Side-chain chemistry at a minibinder interface with HmoA

The site on the bacterial heme-degrading monooxygenase HmoA posed a mixed chemical problem. Its largely helical surface placed small and nonpolar residues among charged side chains of both signs, so a binder had to cover the former without stranding the latter away from water or a partner.

Target sequence: MIHIWATVEIGDLEKFVGVFATAGARARRQHGSRSSRVFAVPGDPSQVRVLFEWDSREAFEGFLNDPEVRATMQSSGTVGRPDFLFLDALADLPG

Starting minibinder, 94 residues: SEAERRAERRLRRILLDALMDGLVDVGAEYVRQARAGSPSPQMRLLLRAYVRQLGEFSPEAEREVERLARRGATREEFRRWAARTKRELMARIQ

A model of the two together, with the target as the first chain:
């Protein structure tokens, strides 16, 4: 299991959330996503950050290469290509 | 092309199915929070996103779900409405 920090530029927050939570969520589950958390960037409505938990890097790459996923992302109004940072979990800490 | 049109119809069905399934939970949770005080900003955004997406399929369905949310509909009322509405809208995707 891996974590991925995505930097995403968007044109319309409601449209992004709507697609991301529906068709996007279905597509992610089919490809091994375990969870997604979406964050706003204060002061910049064109920017979101997503923290993914994913089964493996290979599964995530398979997701990105799926033509239906590409079509779904195009329908969400995402601008350009998101940036992905692959992260290994070190610890879950209190407070 | 015909292949592109088929792919587009497939995507629309996937979106609609996921949307209608999600609206039951999102609508019920919105009403629960409204009764407990007021919905959170995150809950308001989520309901707005789902409702707006539904409006792209049907402005009438959008108005219906807005009325259900305003009236404090039960989960069962959302479920019955969503099942009927999904069947009707799926039949229109051709």
């Amino acid at each position: 299991m891996i974590h991925i920090w995505a930097t995403v530029e968007i044109g319309d927050l409601e449209k992004f959330v709507g697609v991301f939570a529906t068709a996007g969520a279905r597509a992610r589950r089919q490809h091994g996503s375990r969870s997604s958390r979406v964050f706003a960037v204060p002061g910049d409505p064109s920017q979101v950050r997503v923290l993914f938990e994913w089964d493996s890097r290979e599964a995530f790459e398979g997701f990105l290469n799926d033509p239906e996923v590409r079509a779904t992302m195009q329908s969400s109004g995402t601008v350009g290509r998101p940036d992905f940072l692959f992260l290994d979990a070190l610890a879950d800490l209190p407070g | 092309s015909e292949a592109e049109r088929r792919a587009e119809r497939r995507l629309r069905r996937i979106l609609l199915d996921a949307l209608m399934d999600g609206l039951v939970d999102v609508g019920a949770e919105y009403v629960r929070q409204a009764r407990a005080g007021s919905p959170s900003p995150q809950m308001r955004l989520l309901l707005r996103a789902y409702v707006r997406q539904l409006g792209e399929f049907s402005p009438e369905a959008e108005r219906e779900v807005e009325r259900l949310a305003r009236r404090g509909a039960t989960r069962e009322e959302f479920r019955r409405w969503a099942a009927r509405t999904k069947r009707e809208l799926m039949a229109r995707i051709q």

The binder met the site with its first and second helices. Each substitution was made in the working design, the best obtained up to that point, and compared with it. All structures were predicted, and every binding outcome was computed from them rather than measured.

1. R52->K altered a second-helix arginine that formed salt bridges with target D12 and E14. The substitution was predicted to weaken binding. Lysine kept the bridge to D12 and still lay against E14, but no longer paired with its charge. Its single ammonium group was probably less able than the broad guanidinium group to span both carboxylates.

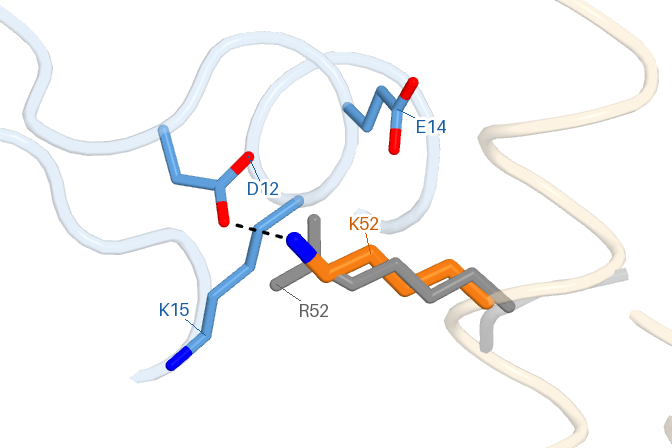
R52->K is shown with the old side chain in gray, the new one in orange, and target D12, E14 and K15 in blue. Throughout, dashed lines are the polar contacts of just the one model drawn; the text counts only contacts that most of the models share.

2. A18->Y enlarged a first-helix alanine that rested against target T22. Predicted affinity fell. Tyrosine contacted target T22, A25 and R26 and hydrogen-bonded to R29, but binder D17 and D21 lost their salt bridges to target R26, and binder Y50 lost its hydrogen bond to the backbone of target A21. Accommodating the ring apparently cost more than its new contacts returned.

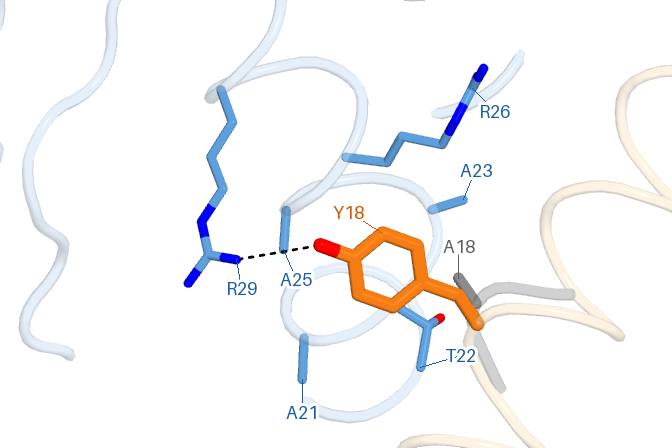
A18->Y is shown beside target T22, A25, R26 and R29.

3. Q53->L replaced a second-helix glutamine lying over target G18. The change was predicted to strengthen binding greatly, and it entered the working design. Leucine covered the same glycine, while binder L11, I14 and L15 gained contacts with target T72, A23 and V19, respectively. Glycine leaves a shallow hollow on a helix, which a nonpolar side chain may have filled with less cost in shedding water, also letting the first helix settle closer.

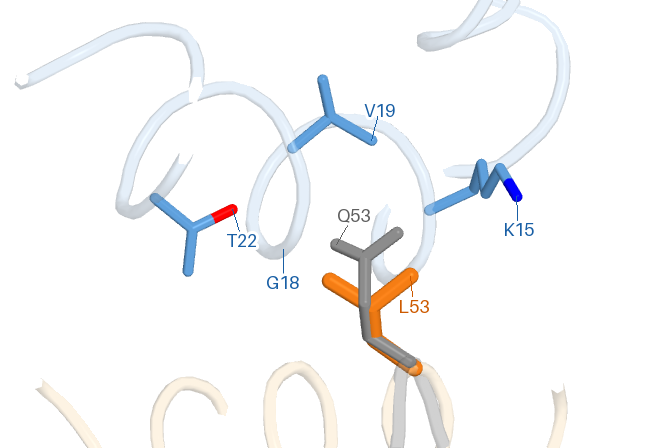
Q53->L is shown with target K15, G18, V19 and T22.

4. A49->S added a hydroxyl to a second-helix alanine touching target E14 and V17. Predicted affinity rose, and the serine was carried forward alongside L53. It preserved both contacts and hydrogen-bonded to the backbone of target E14, although binder L19 drew away from target T22. The likely benefit was a polar bond obtained with very little added volume.

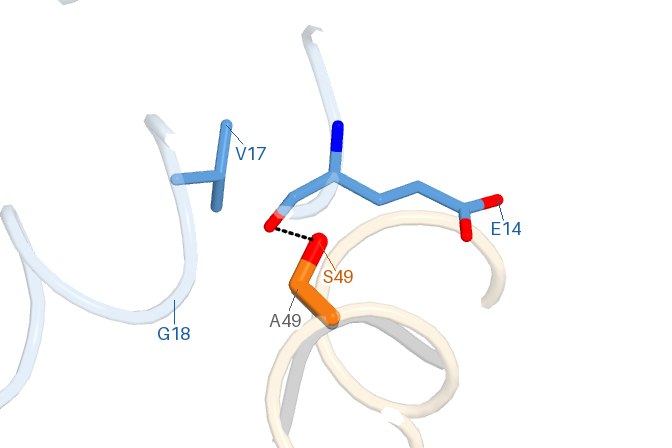
A49->S is shown near target E14, V17 and G18.

5. L45->I exchanged a second-helix leucine, in contact with target L13, for its isomer. This design was expected to be a weaker binder. Isoleucine made no persistent contact with the target, suggesting that branching nearer the backbone left too little bulk at the tip to reach L13.

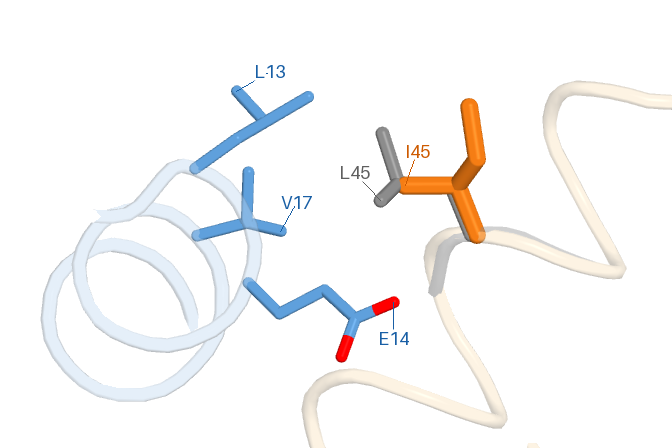
L45->I is shown with target L13, E14 and V17.

6. L19->I made the same exchange on the first helix, where leucine only grazed target T22. It was predicted to destabilize the complex. Isoleucine nevertheless sat against T22, and binder L53 gained contacts with target K15 and V19. These contacts did not explain the result, although the lower helix preference of isoleucine may have contributed.

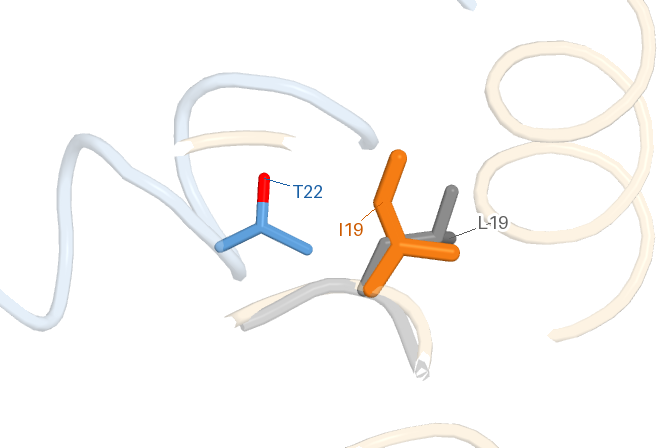
L19->I is shown next to target T22.

7. L54->M changed a second-helix leucine that had no lasting contact with the target. Predicted affinity declined. Methionine also stayed out of contact, but neighboring binder L53 shifted from target G18 to T22. The effect was plausibly indirect, with altered packing inside the binder displacing an interface residue.

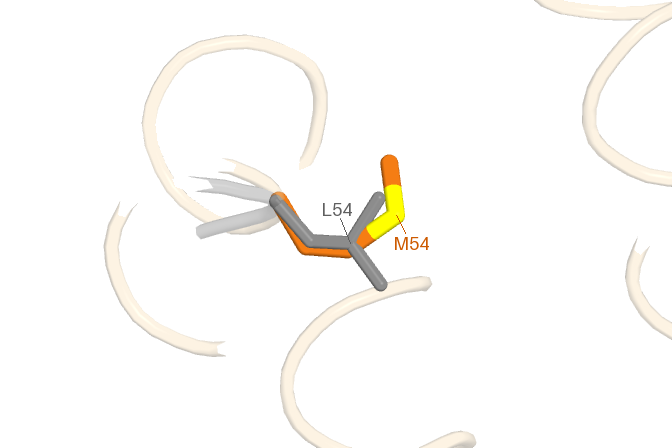
L54->M is shown with no target residue near enough to be drawn.

8. R10->K shortened a first-helix arginine that formed a salt bridge with target E68. Predicted affinity was essentially unchanged, and the working design retained arginine. Lysine only brushed E68, implying that this ion pair contributed little, as often happens when water competes for both charges.

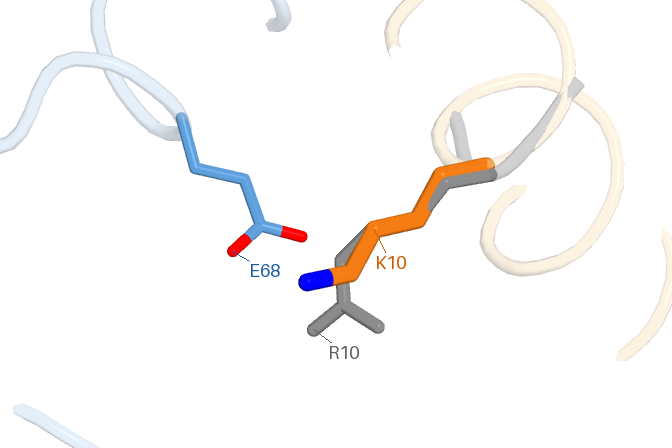
R10->K is shown opposite target E68.

9. A18->Q introduced an amide at the first-helix alanine, which by then touched target T22 and R26. The design was expected to bind about as well, and alanine stayed. Glutamine kept both contacts and hydrogen-bonded to target R29. However, binder D17 lost its bridge to target R26, binder R10 approached that like charge, and binder L11 left target A71. Gains and losses may have cancelled, with flexible glutamine, unlike tyrosine, sparing the bridge from binder D21.

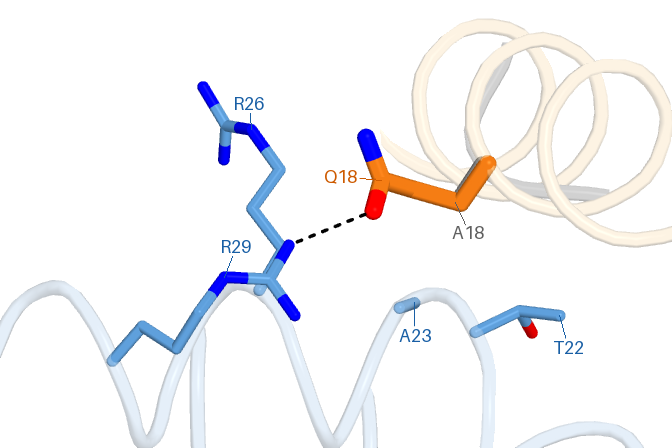
A18->Q is shown among target T22, A23, R26 and R29.

10. L15->F placed an aromatic ring where a first-helix leucine nestled against target V19 and A23. The substitution was predicted to weaken binding. Phenylalanine maintained these contacts and reached target T72, but binder D17 and A18 lost contact with target R26, breaking the D17 salt bridge. The larger side chain probably disturbed the fit farther along the helix.

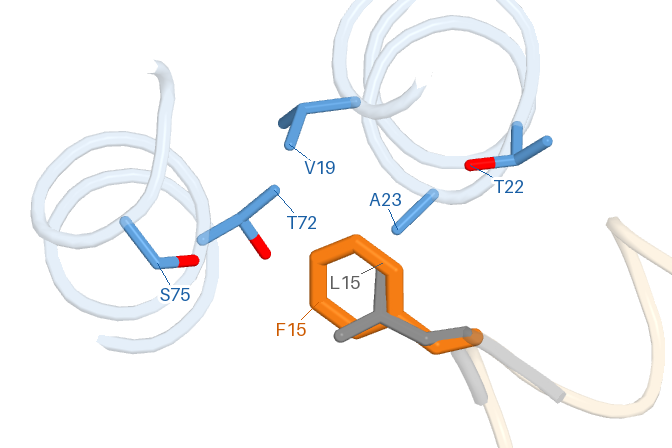
L15->F is shown with target V19, T22, A23, T72 and S75.

11. D21->V removed a first-helix carboxylate that paired with target R26. The complex was predicted to be less stable. Valine found no consistent partner, binder D17 also lost its bridge to R26, and binder R10 came close to that positive charge. Binder L15 parted from target V19 as well. The two aspartates seemed to cooperate in positioning the target arginine.

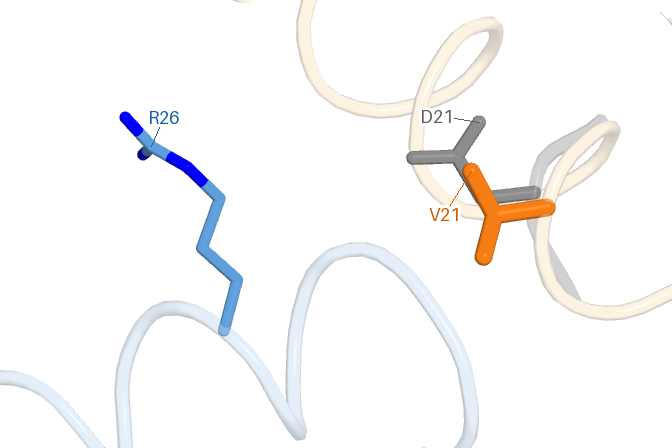
D21->V is shown beside target R26.

12. D17->R reversed the charge of the first-helix aspartate that both lay against target R26 and formed a salt bridge with it. Predicted affinity fell sharply. The new arginine did not engage the target, and R26 also lost its contact with binder A18 and its bridge to binder D21. Replacing attraction with repulsion likely dispersed the whole cluster.

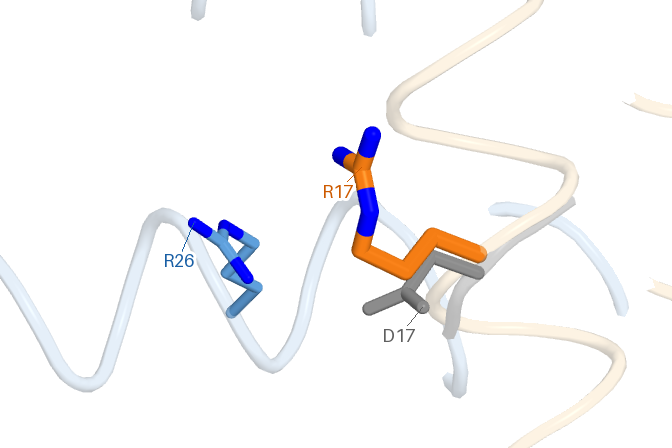
D17->R is shown near target R26.

13. S49->V replaced the second-helix serine that touched target E14 and V17 and hydrogen-bonded to the E14 backbone. This design was expected to be a much weaker binder. Valine touched both residues but could not form the bond, and binder L45 and I14 lost contact with target L13 and A23, respectively. Since alanine had also lacked a hydroxyl, the size of the penalty suggested additional crowding by the branched side chain.

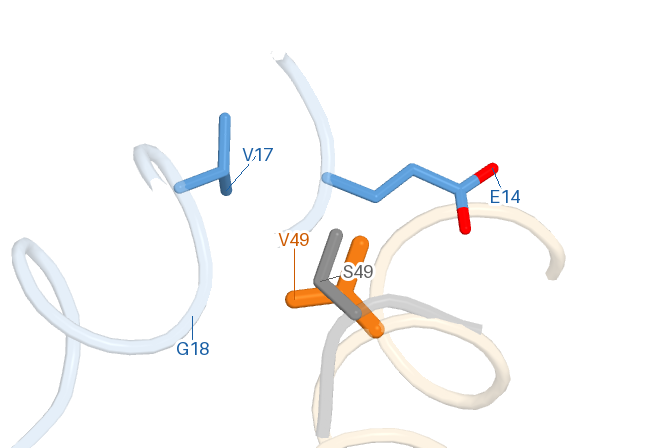
S49->V is shown with target E14, V17 and G18.

14. Y50->H put a smaller ring in place of a second-helix tyrosine lying across target A21 and T22. Predicted stability remained about the same, and tyrosine was kept. Histidine touched only T22, while binder L19 regained contact with that residue and binder I14, D17 and A18 lost some packing. The full reach of tyrosine was apparently dispensable.

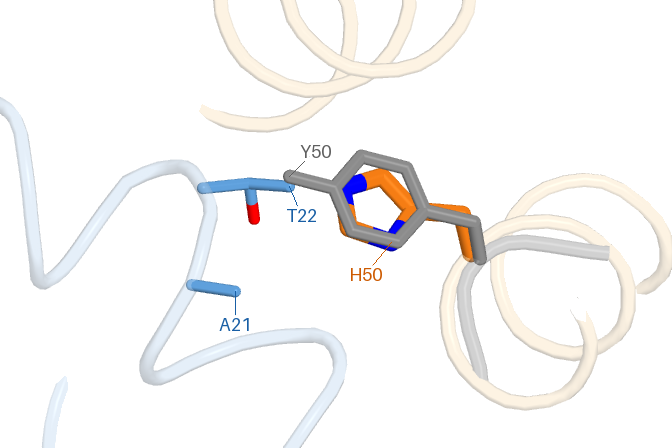
Y50->H is shown alongside target A21 and T22.

15. E56->F exchanged a second-helix glutamate, paired with target K15, for a nonpolar ring. The change was predicted to destabilize the complex severely. Phenylalanine made no sustained target contact, and binder D17 lost its close packing against target R26. The substitution probably sacrificed a valuable salt bridge without burying hydrophobic surface against the target in return.

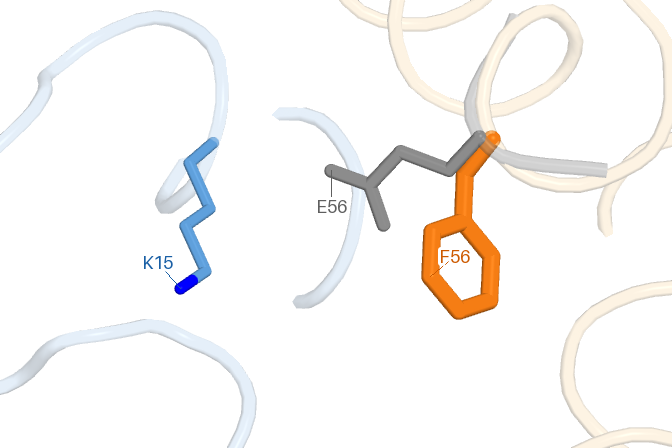
E56->F is shown next to target K15.

16. L15->Y introduced a phenolic ring at the first-helix leucine contacting target V19 and A23. Predicted affinity dropped steeply. Tyrosine retained both contacts and hydrogen-bonded to target S75, but binder A18 and D21 disengaged from target R26, and binder L53 moved from target G18 to T22. As with phenylalanine, the ring seemed too bulky for the surrounding interface, and the added bond did not appear to compensate.

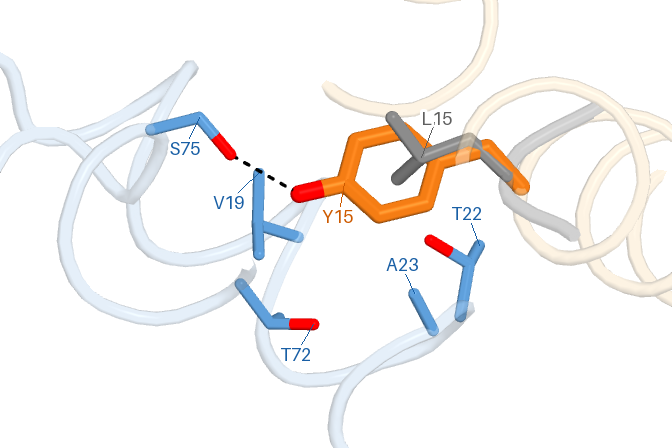
L15->Y is shown among target V19, T22, A23, T72 and S75.

The best design overall carried Q53->L + A49->S and was expected to be a much stronger binder than the starting design. Its interface was predicted with confidence.

Final sequence: SEAERRAERRLRRILLDALMDGLVDVGAEYVRQARAGSPSPQMRLLLRSYVRLLGEFSPEAEREVERLARRGATREEFRRWAARTKRELMARIQ

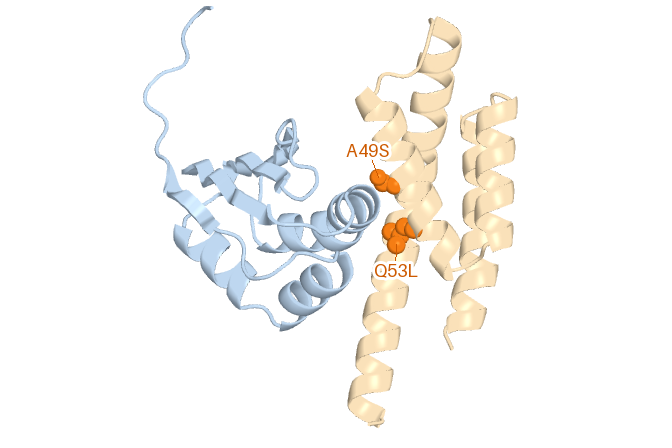
The final complex is shown with the target in pale blue, the binder in pale orange, and the substituted side chains S49 and L53 as orange spheres.

At the center of the site, the predictions favored closely fitted side chains: leucine at binder position 53 over target G18, a small hydrogen-bond donor at position 49 for the backbone of target E14, and leucines at positions 15 and 45, the former against target V19 and A23 and the latter against target L13. Leucine was also preferred at binder positions 19 and 54, despite little or no direct contact. Around this center they favored complementary charge, with binder D17 and D21 facing target R26, binder E56 facing target K15, and binder R52 spanning target D12 and E14.

The models tolerated lysine at binder position 10, glutamine at 18 and histidine at 50. They disfavored the aromatic rings tried at 15, 18 and 56, branching near the backbone at 19, 45 and 49, and removal or reversal of the acidic charges at 17, 21 and 56. Extra contacts brought no predicted gain when they came at the expense of the salt bridges to target R26.